# Side chain by side chain: a minibinder for Pneumocystis apoptogenic protein 1

The surface covered by this binder was largely hydrophobic, with several aromatic rings and a scattering of lysines and arginines. It belonged to mitochondrial apoptogenic protein 1 from Pneumocystis, and was formed by an N-terminal helix, the long loop after it, and helical stretches further along the chain.

Target sequence: MKVLKKIFRGFYGPKLVPYVSKIYPVSNLRYIQYPYDITSPLSVKLHERRKDIFKKSQVFWENNNTLYFRKMEMFYNDVIKKKGVVTDDDMIEFYRDYLKSSRLEMRKHQWWWYRQIFGILIDSFKVWVNNVADHSSFFFHEYRKR

The binder, 77 residues long, met this surface mainly with its second and third helices.

Starting binder: SKELIEKLLQVLKDQLEADNPFKSYEKSTEKVADIVGEAEDELDEDETIKVATVAVPVFISLFFINEIKGFAKMFSN

The two are predicted to dock like this:
């Protein structure tokens, strides 16, 4: 009897392919929706955490990108007033200046982002272990009914 | 036994390099189980246990690679 093969095959079922959203227009992010068990408190907590992290990332990048384009328009108009034409070198200068001015806030966001990734990796592993223990076939039946 | 362990490590490498990591993850987990089954069919108990011992961390690594690539997909066009 292939006991070990059967054991390893038991890990297979809970790993349904996530839904990948369209690109959100201003932030340029995609939401990744993982299937989850609505009867499991750990799974619900993980799901809500993924949603919260995406919402906060979405707000940050919307604000950053809106500010970037507003400042780019102001710079473009200023160069037109001074020189009558905007060159590629002018826009490279703008980009460099924007990166310098946004560096602190971007670094804060990156640290926050890495902390959230680490937390999600831990929480998702806890859910995975719990699902294996709870005979993952039940989770598939509930997911498929929806 | 050494041959099957090398196959397990190759599954991990292939998952790291996969173009469609979500679809590849399903196949990779099946391959790990199949390799363990091959060891059960062809090797004695001691050698089969050696293969299974490596298969556990490979399976765990596949899980975390899949999660990390999910975050990378958030920024993809």
């Amino acid at each position: 009897m292939k006991v070990l093969k059967k054991i390893f095959r038991g890990f297979y079922g809970p790993k349904l392919v996530p839904y990948v959203s369209k690109i959100y227009p201003v932030s340029n992010l995609r939401y990744i929706q993982y299937p989850y068990d609505i009867t499991s408190p750990l799974s619900v907590k993980l799901h809500e955490r993924r949603k919260d992290i995406f919402k906060k990332s979405q707000v940050f990048w919307e604000n950053n990108n809106t500010l970037y384009f507003r400042k780019m328009e102001m710079f473009y108009n200023d160069v037109i007033k001074k020189k009558g034409v905007v060159t590629d070198d002018d826009m490279i200068e703008f980009y460099r200046d924007y990166l310098k001015s946004s560096r602190l806030e971007m670094r804060k966001h990156q640290w926050w982002w890495y902390r959230q990734i680490f937390g999600i990796l831990i929480d998702s592993f806890k859910v995975w272990v719990n699902n294996v223990a709870d005979h993952s076939s039940f989770f598939f039946h509930e997911y498929r009914k929806r | 036994s050494k041959e099957l362990i090398e196959k397990l490590l190759q599954v991990l490498k292939d998952q790291l390099e996969a173009d469609n990591p979500f679809k590849s993850y399903e196949k990779s987990t099946e391959k790990v189980a199949d390799i363990v089954g091959e060891a059960e069919d062809e090797l004695d108990e001691d050698e089969t246990i050696k293969v299974a011992t490596v298969a556990v961390p490979v399976f765990i690594s596949l899980f975390f690679i899949n999660e990390i690539k999910g975050f990378a997909k958030m920024f993809s066009n």

All structures and effects on binding described here were inferred by computation, not observed in experiments. Each mutant carried one substitution in the binder and was compared with the reference, meaning the best design so far, initially the starting binder.

## 1. Glu67→Gln

The Glu67→Gln mutant ranked lower than the reference and was set aside. In the binder's third helix, Glu67 formed a salt bridge with target Arg50 and rested against Leu121. Glutamine kept both partners, but offered the arginine only a hydrogen bond. Since the two side chains are nearly the same shape, the missing negative charge was the likely cause.

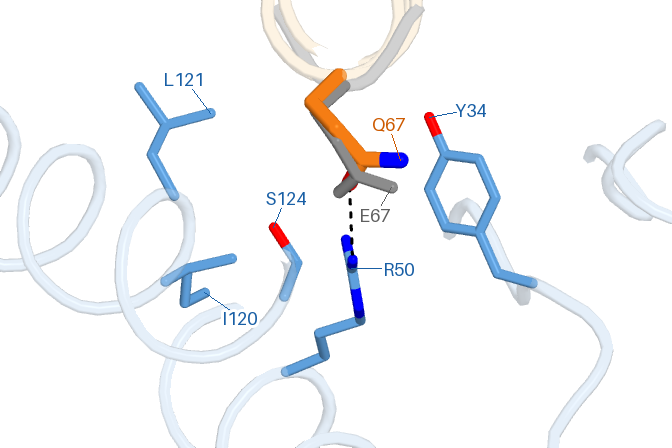
Glu67→Gln, with the old side chain in gray, the new one in orange, and target Tyr34, Arg50, Ile120, Leu121 and Ser124 in blue. Throughout, dashed lines are the polar contacts of just the one model drawn; the discussion ignores those that don't recur across predictions.

## 2. Phe63→Met

Phe63→Met was predicted to impair binding and was not kept. One turn earlier in the same helix, Phe63 lay against target Ser124, Phe125 and Trp128. Methionine no longer reached Trp128, while binder Ile60 and Phe64 lost touch with target Trp128 and Phe125, respectively. A flexible chain probably supported this aromatic cluster less well than a flat ring.

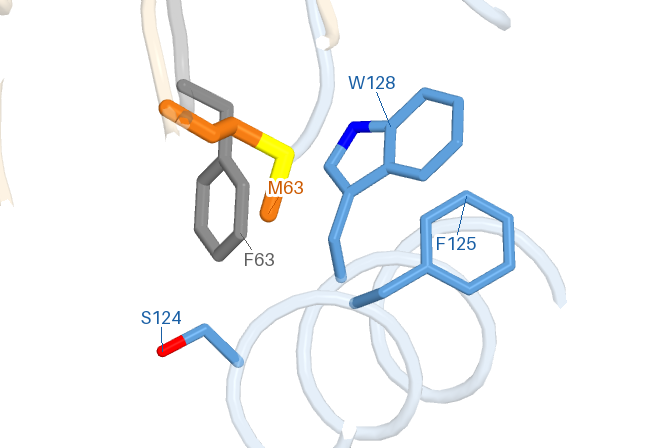
Phe63→Met beside target Ser124, Phe125 and Trp128.

## 3. Ile68→Asn

With Ile68→Asn, the design ranked far lower, leaving the reference unchanged. Ile68, in the third helix, had made a hydrophobic contact with target Leu121. The mutant could not be placed reliably on the target, so its contacts were unknown. One plausible cost was burying a polar amide next to a leucine side chain, which offers no hydrogen bonds.

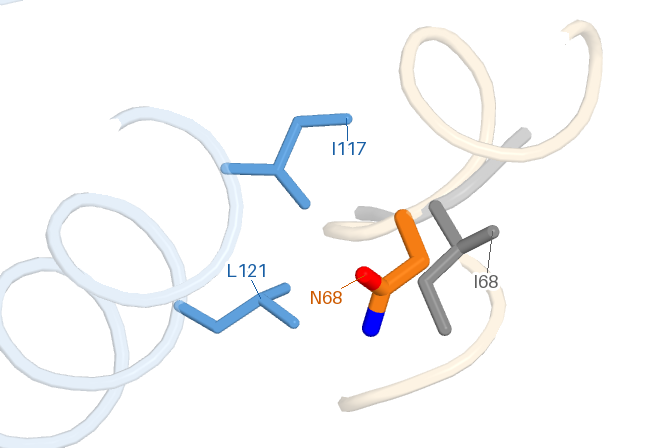
Ile68→Asn overlaid on the reference pose, with target Ile117 and Leu121.

## 4. Phe63→Leu

Phe63→Leu ranked far below the reference and was discarded. No dependable model of the complex emerged to show what became of the contacts with target Ser124, Phe125 and Trp128. Leucine is hydrophobic but shorter than phenylalanine and not flat, which suggested that oiliness alone was insufficient here.

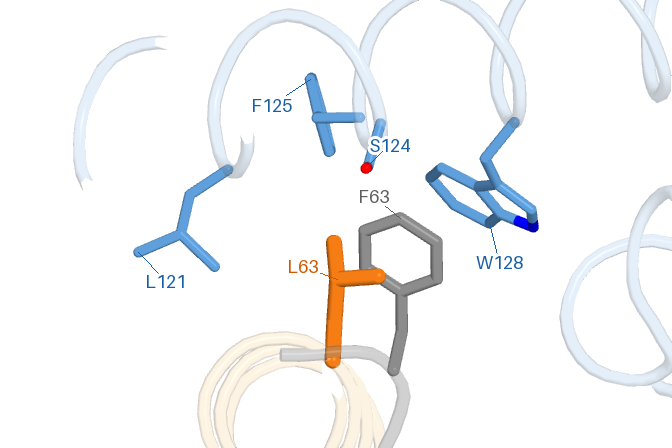
Phe63→Leu with target Leu121, Ser124, Phe125 and Trp128.

## 5. Met74→Glu

Predicted binding weakened with Met74→Glu, so methionine stayed. Near the end of the third helix, Met74 nestled among target Leu29, Phe54 and Trp113, and its backbone hydrogen-bonded to that of Arg30. Glutamate preserved the backbone bond but traded those hydrophobic partners for target Ile32. Its charge was probably a poor match for the nonpolar patch.

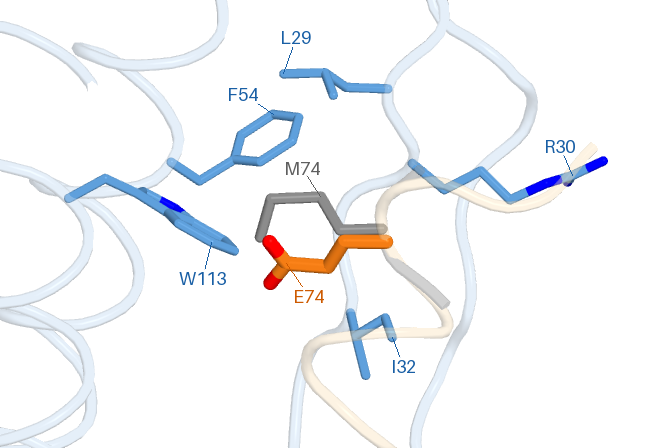
Met74→Glu among target Leu29, Arg30, Ile32, Phe54 and Trp113.

## 6. Phe71→Ile

The Phe71→Ile mutant ranked higher and became the reference. From the third helix, phenylalanine had touched target Trp113, Ile117 and Ile120, whereas isoleucine touched only Ile117. Elsewhere, binder Ile60 gained contact with target Phe125. The smaller hydrophobic side chain may have let the helix settle more comfortably, although the contacts alone did not establish why it was favored.

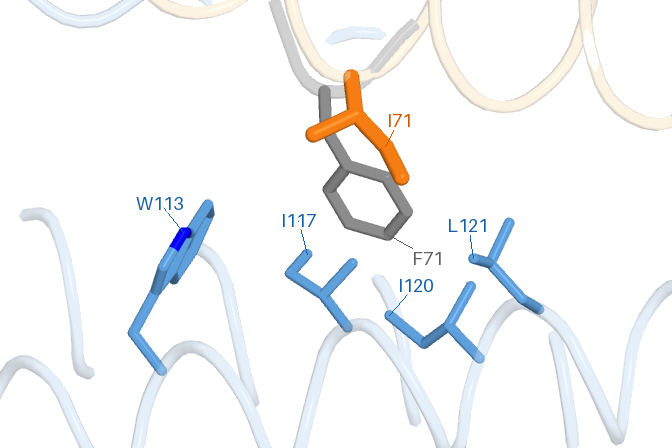
Phe71→Ile near target Trp113, Ile117, Ile120 and Leu121.

## 7. Phe75→Ile

Phe75→Ile left the ranking about the same and was not adopted. Phe75 closed the third helix against target Leu29 and Trp113, and isoleucine retained only Trp113. The backbone of binder Ser76 also lost its hydrogen bond to target Arg30, while binder Phe22 picked up target Ile32. These changes may have offset one another, and the ring appeared dispensable.

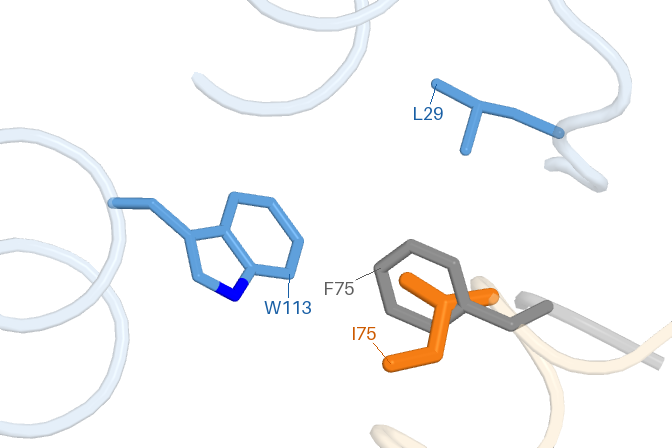
Phe75→Ile alongside target Leu29 and Trp113.

## 8. Phe64→Leu

Phe64→Leu was predicted to impair binding severely, and the reference stood. In the third helix, Phe64 spanned target Leu121 and Phe125, but leucine reached only Leu121. A new hydrogen bond from the backbone of binder Asn77 to target Arg30 did not make up the difference. The ring-to-ring contact with Phe125 therefore seemed important.

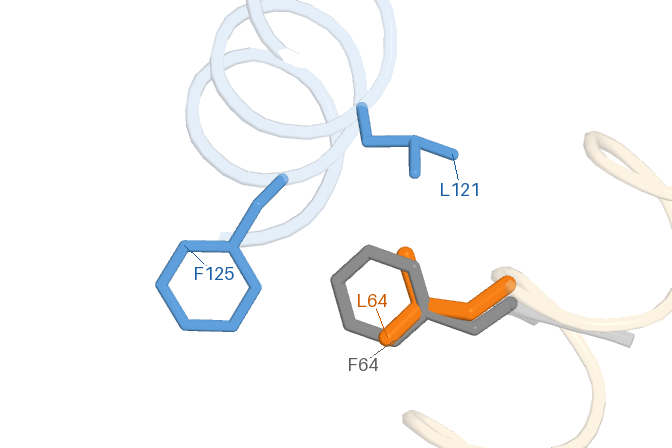
Phe64→Leu with target Leu121 and Phe125.

## 9. Phe63→Ile

The design carrying Phe63→Ile ranked far lower and was dropped. Isoleucine held on to target Trp128 but gave up Ser124 and Phe125, and binder Thr29 and Glu30 came away from target Tyr12. Together with the methionine and leucine mutants, this suggested that the site needed the breadth of a ring, which short, branched side chains imitated especially poorly.

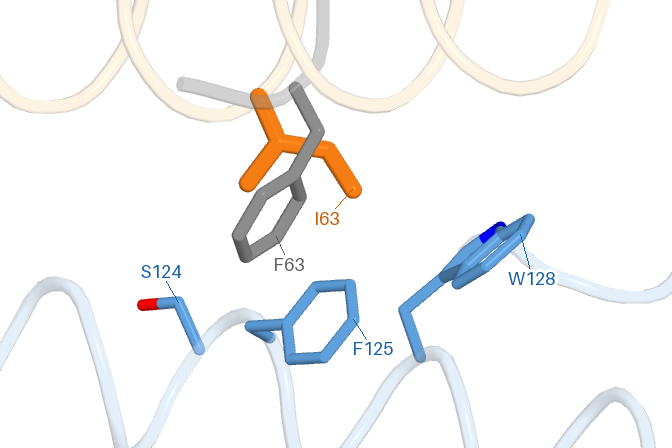
Phe63→Ile next to target Ser124, Phe125 and Trp128.

## 10. Phe22→Gly

A lower ranking followed Phe22→Gly, and phenylalanine was retained. Phe22, in the binder's second helix, leaned on Pro18 and Tyr34 in the target's long loop. Glycine made no lasting contact, and binder Lys73 and Met74 lost target Val20 and Phe54, respectively. Both the missing ring and glycine's tendency to loosen helices could have contributed.

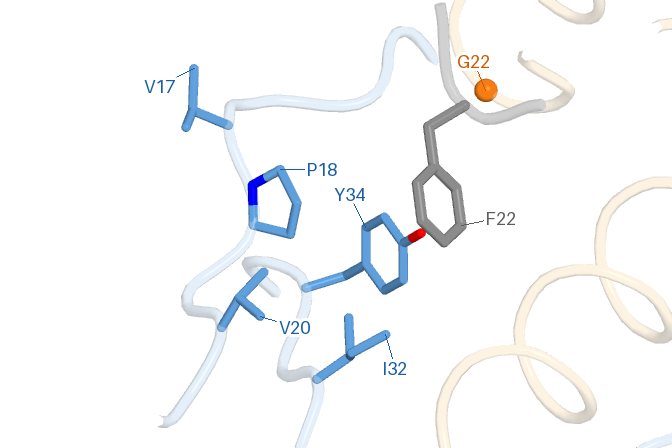
Phe22→Gly with target Val17, Pro18, Val20, Ile32 and Tyr34.

## 11. Asp41→Gln

Asp41→Gln was predicted to impair binding and went no further. Asp41, in the second helix, formed a salt bridge with target Lys2, which the neutral glutamine merely grazed. As at binder position 67, the result pointed to the value of an acidic side chain opposite a basic one.

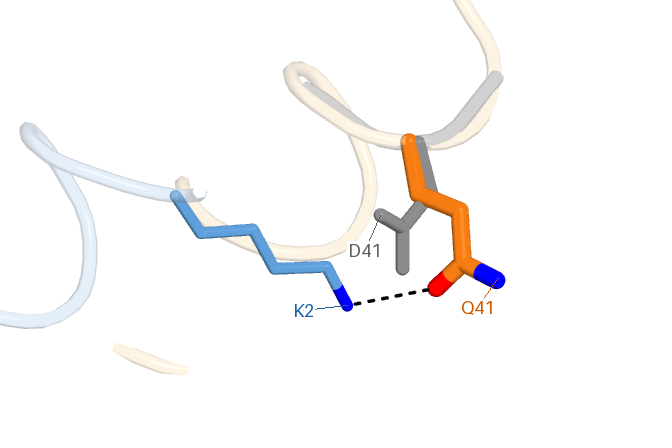
Asp41→Gln beside target Lys2.

## 12. Tyr25→Ala

Tyr25→Ala ranked lower, so the reference kept its tyrosine. This second-helix residue only brushed target Phe11, Tyr12 and Trp128, and alanine had no persistent partner. Such faint contacts explained little by themselves. The ring may have helped indirectly, since binder Glu30 also lost target Tyr12 and binder Lys73 lost target Val20.

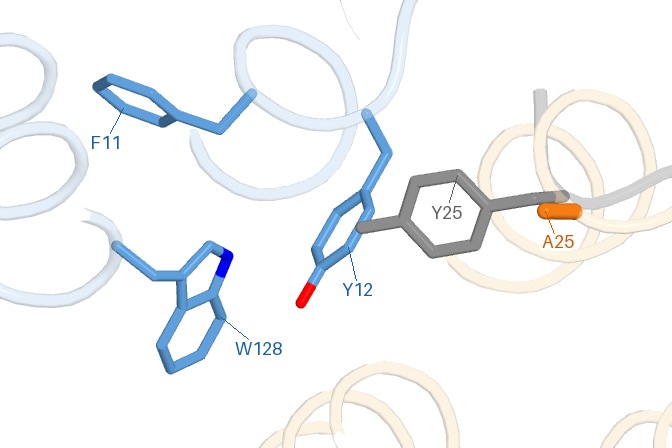
Tyr25→Ala near target Phe11, Tyr12 and Trp128.

## 13. Phe59→Met

Phe59→Met was predicted to improve binding, and it joined Ile71 in a new reference. At this third-helix position, methionine met the same target residues as phenylalanine had: Phe8, Phe11 and Trp128. The differences lay in the second helix, where binder Tyr25 and Glu26 engaged target Tyr12 as Glu30 released it, and binder Phe22 reached target Ile32. A pliable side chain may have fitted better among the target's rings and allowed the neighboring helix to adjust.

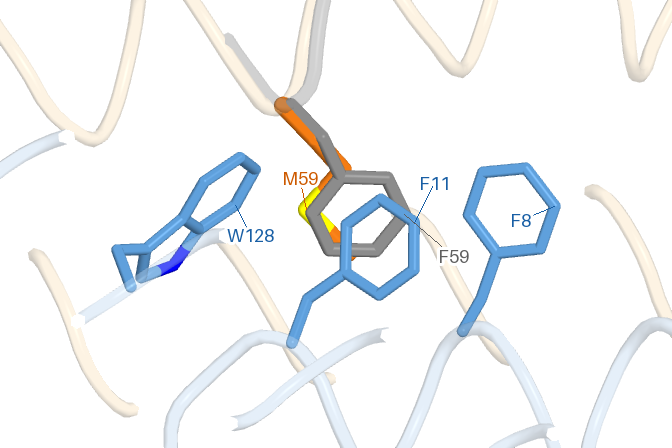
Phe59→Met among target Phe8, Phe11 and Trp128.

## 14. Met74→Trp

The Met74→Trp mutant ranked lower and was not carried forward. Tryptophan kept the backbone bond to target Arg30 and the contacts with Phe54 and Trp113, and added Tyr31 and Ile53. However, binder Phe22 and Lys73 lost target Val17 and Val20, and binder Ser76 lost a hydrogen bond to Arg30. The bulky ring seemed to win its extra contacts at the expense of the fit along the target's loop.

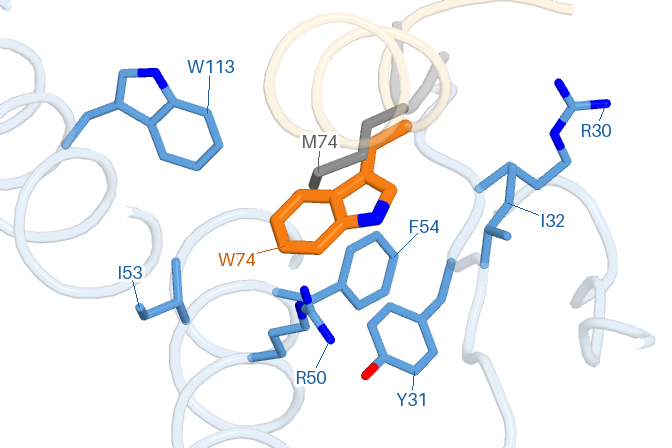
Met74→Trp with target Arg30, Tyr31, Ile32, Arg50, Ile53, Phe54 and Trp113.

## 15. Val56→Ile

Val56→Ile ranked roughly level with the reference, which kept valine. Both side chains touched target Phe8 from the third helix, and no other contacts shifted. There was apparently room for an extra carbon but little to gain from it.

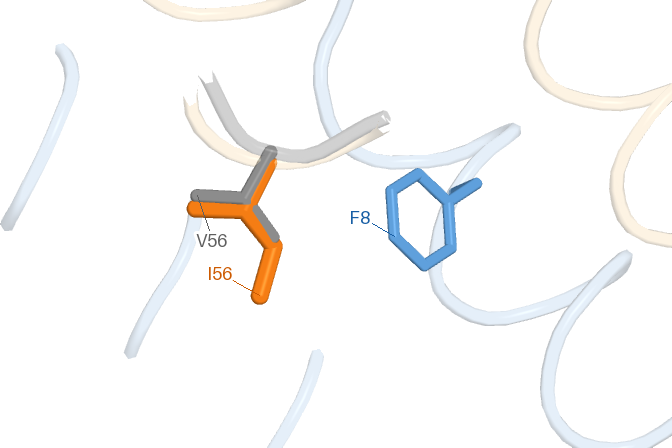
Val56→Ile beside target Phe8.

## 16. Ala55→Arg

With Ala55→Arg, the design ranked far lower and was rejected. The small methyl group of Ala55, in the third helix, sat against target Phe8. The mutant's position on the target was too uncertain to assign contacts. A long, positive side chain may have crowded this spot or been repelled by target Lys5 and Arg9.

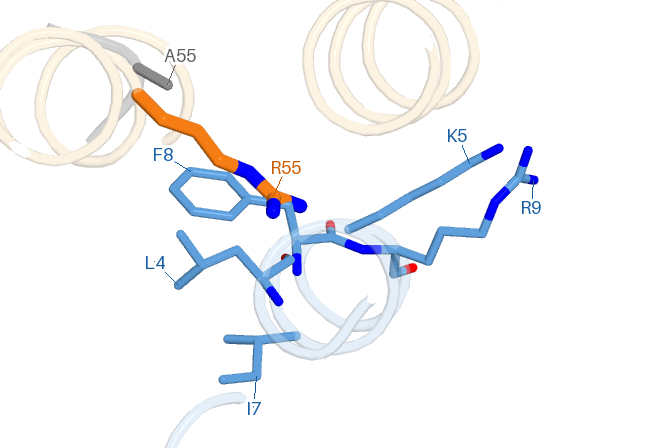
Ala55→Arg overlaid on the reference pose, with target Leu4, Lys5, Ile7, Phe8 and Arg9.

## The resulting design

The best design overall was Phe59→Met/Phe71→Ile. It ranked far higher than the starting binder, and its interface was predicted with confidence.

Final binder: SKELIEKLLQVLKDQLEADNPFKSYEKSTEKVADIVGEAEDELDEDETIKVATVAVPVMISLFFINEIKGIAKMFSN

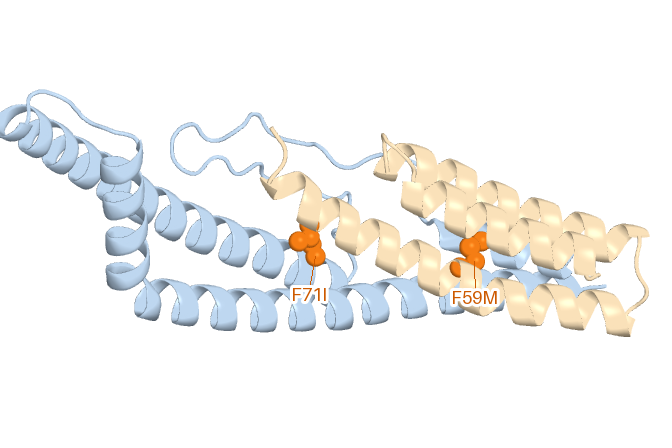
The whole final complex, with the target in pale blue, the binder in pale orange, and the Phe59→Met/Phe71→Ile side chains as orange spheres.

## What this target wants from a binder

The predictions favored a hydrophobic third helix with rings in particular places. Binder Phe63 and Phe64, facing the target helix that carries Phe125, tolerated none of the replacements tried. By contrast, flexible methionine was preferred to phenylalanine at binder position 59, and compact isoleucine at 71. Methionine suited position 74 better than a charged or bulkier residue, while 56 and 75 accepted isoleucine without benefit.

Around that core, the predictions favored aromatic side chains at binder positions 22 and 25, and acidic ones at 41 and 67 to pair with target Lys2 and Arg50. They argued against neutralizing those salt bridges, making hydrophobic position 68 polar, or putting a large, positive residue in place of Ala55. Nor did they reward contacts for their own sake: Ile71 touched less of the target and ranked higher, whereas Trp74 touched more and ranked lower.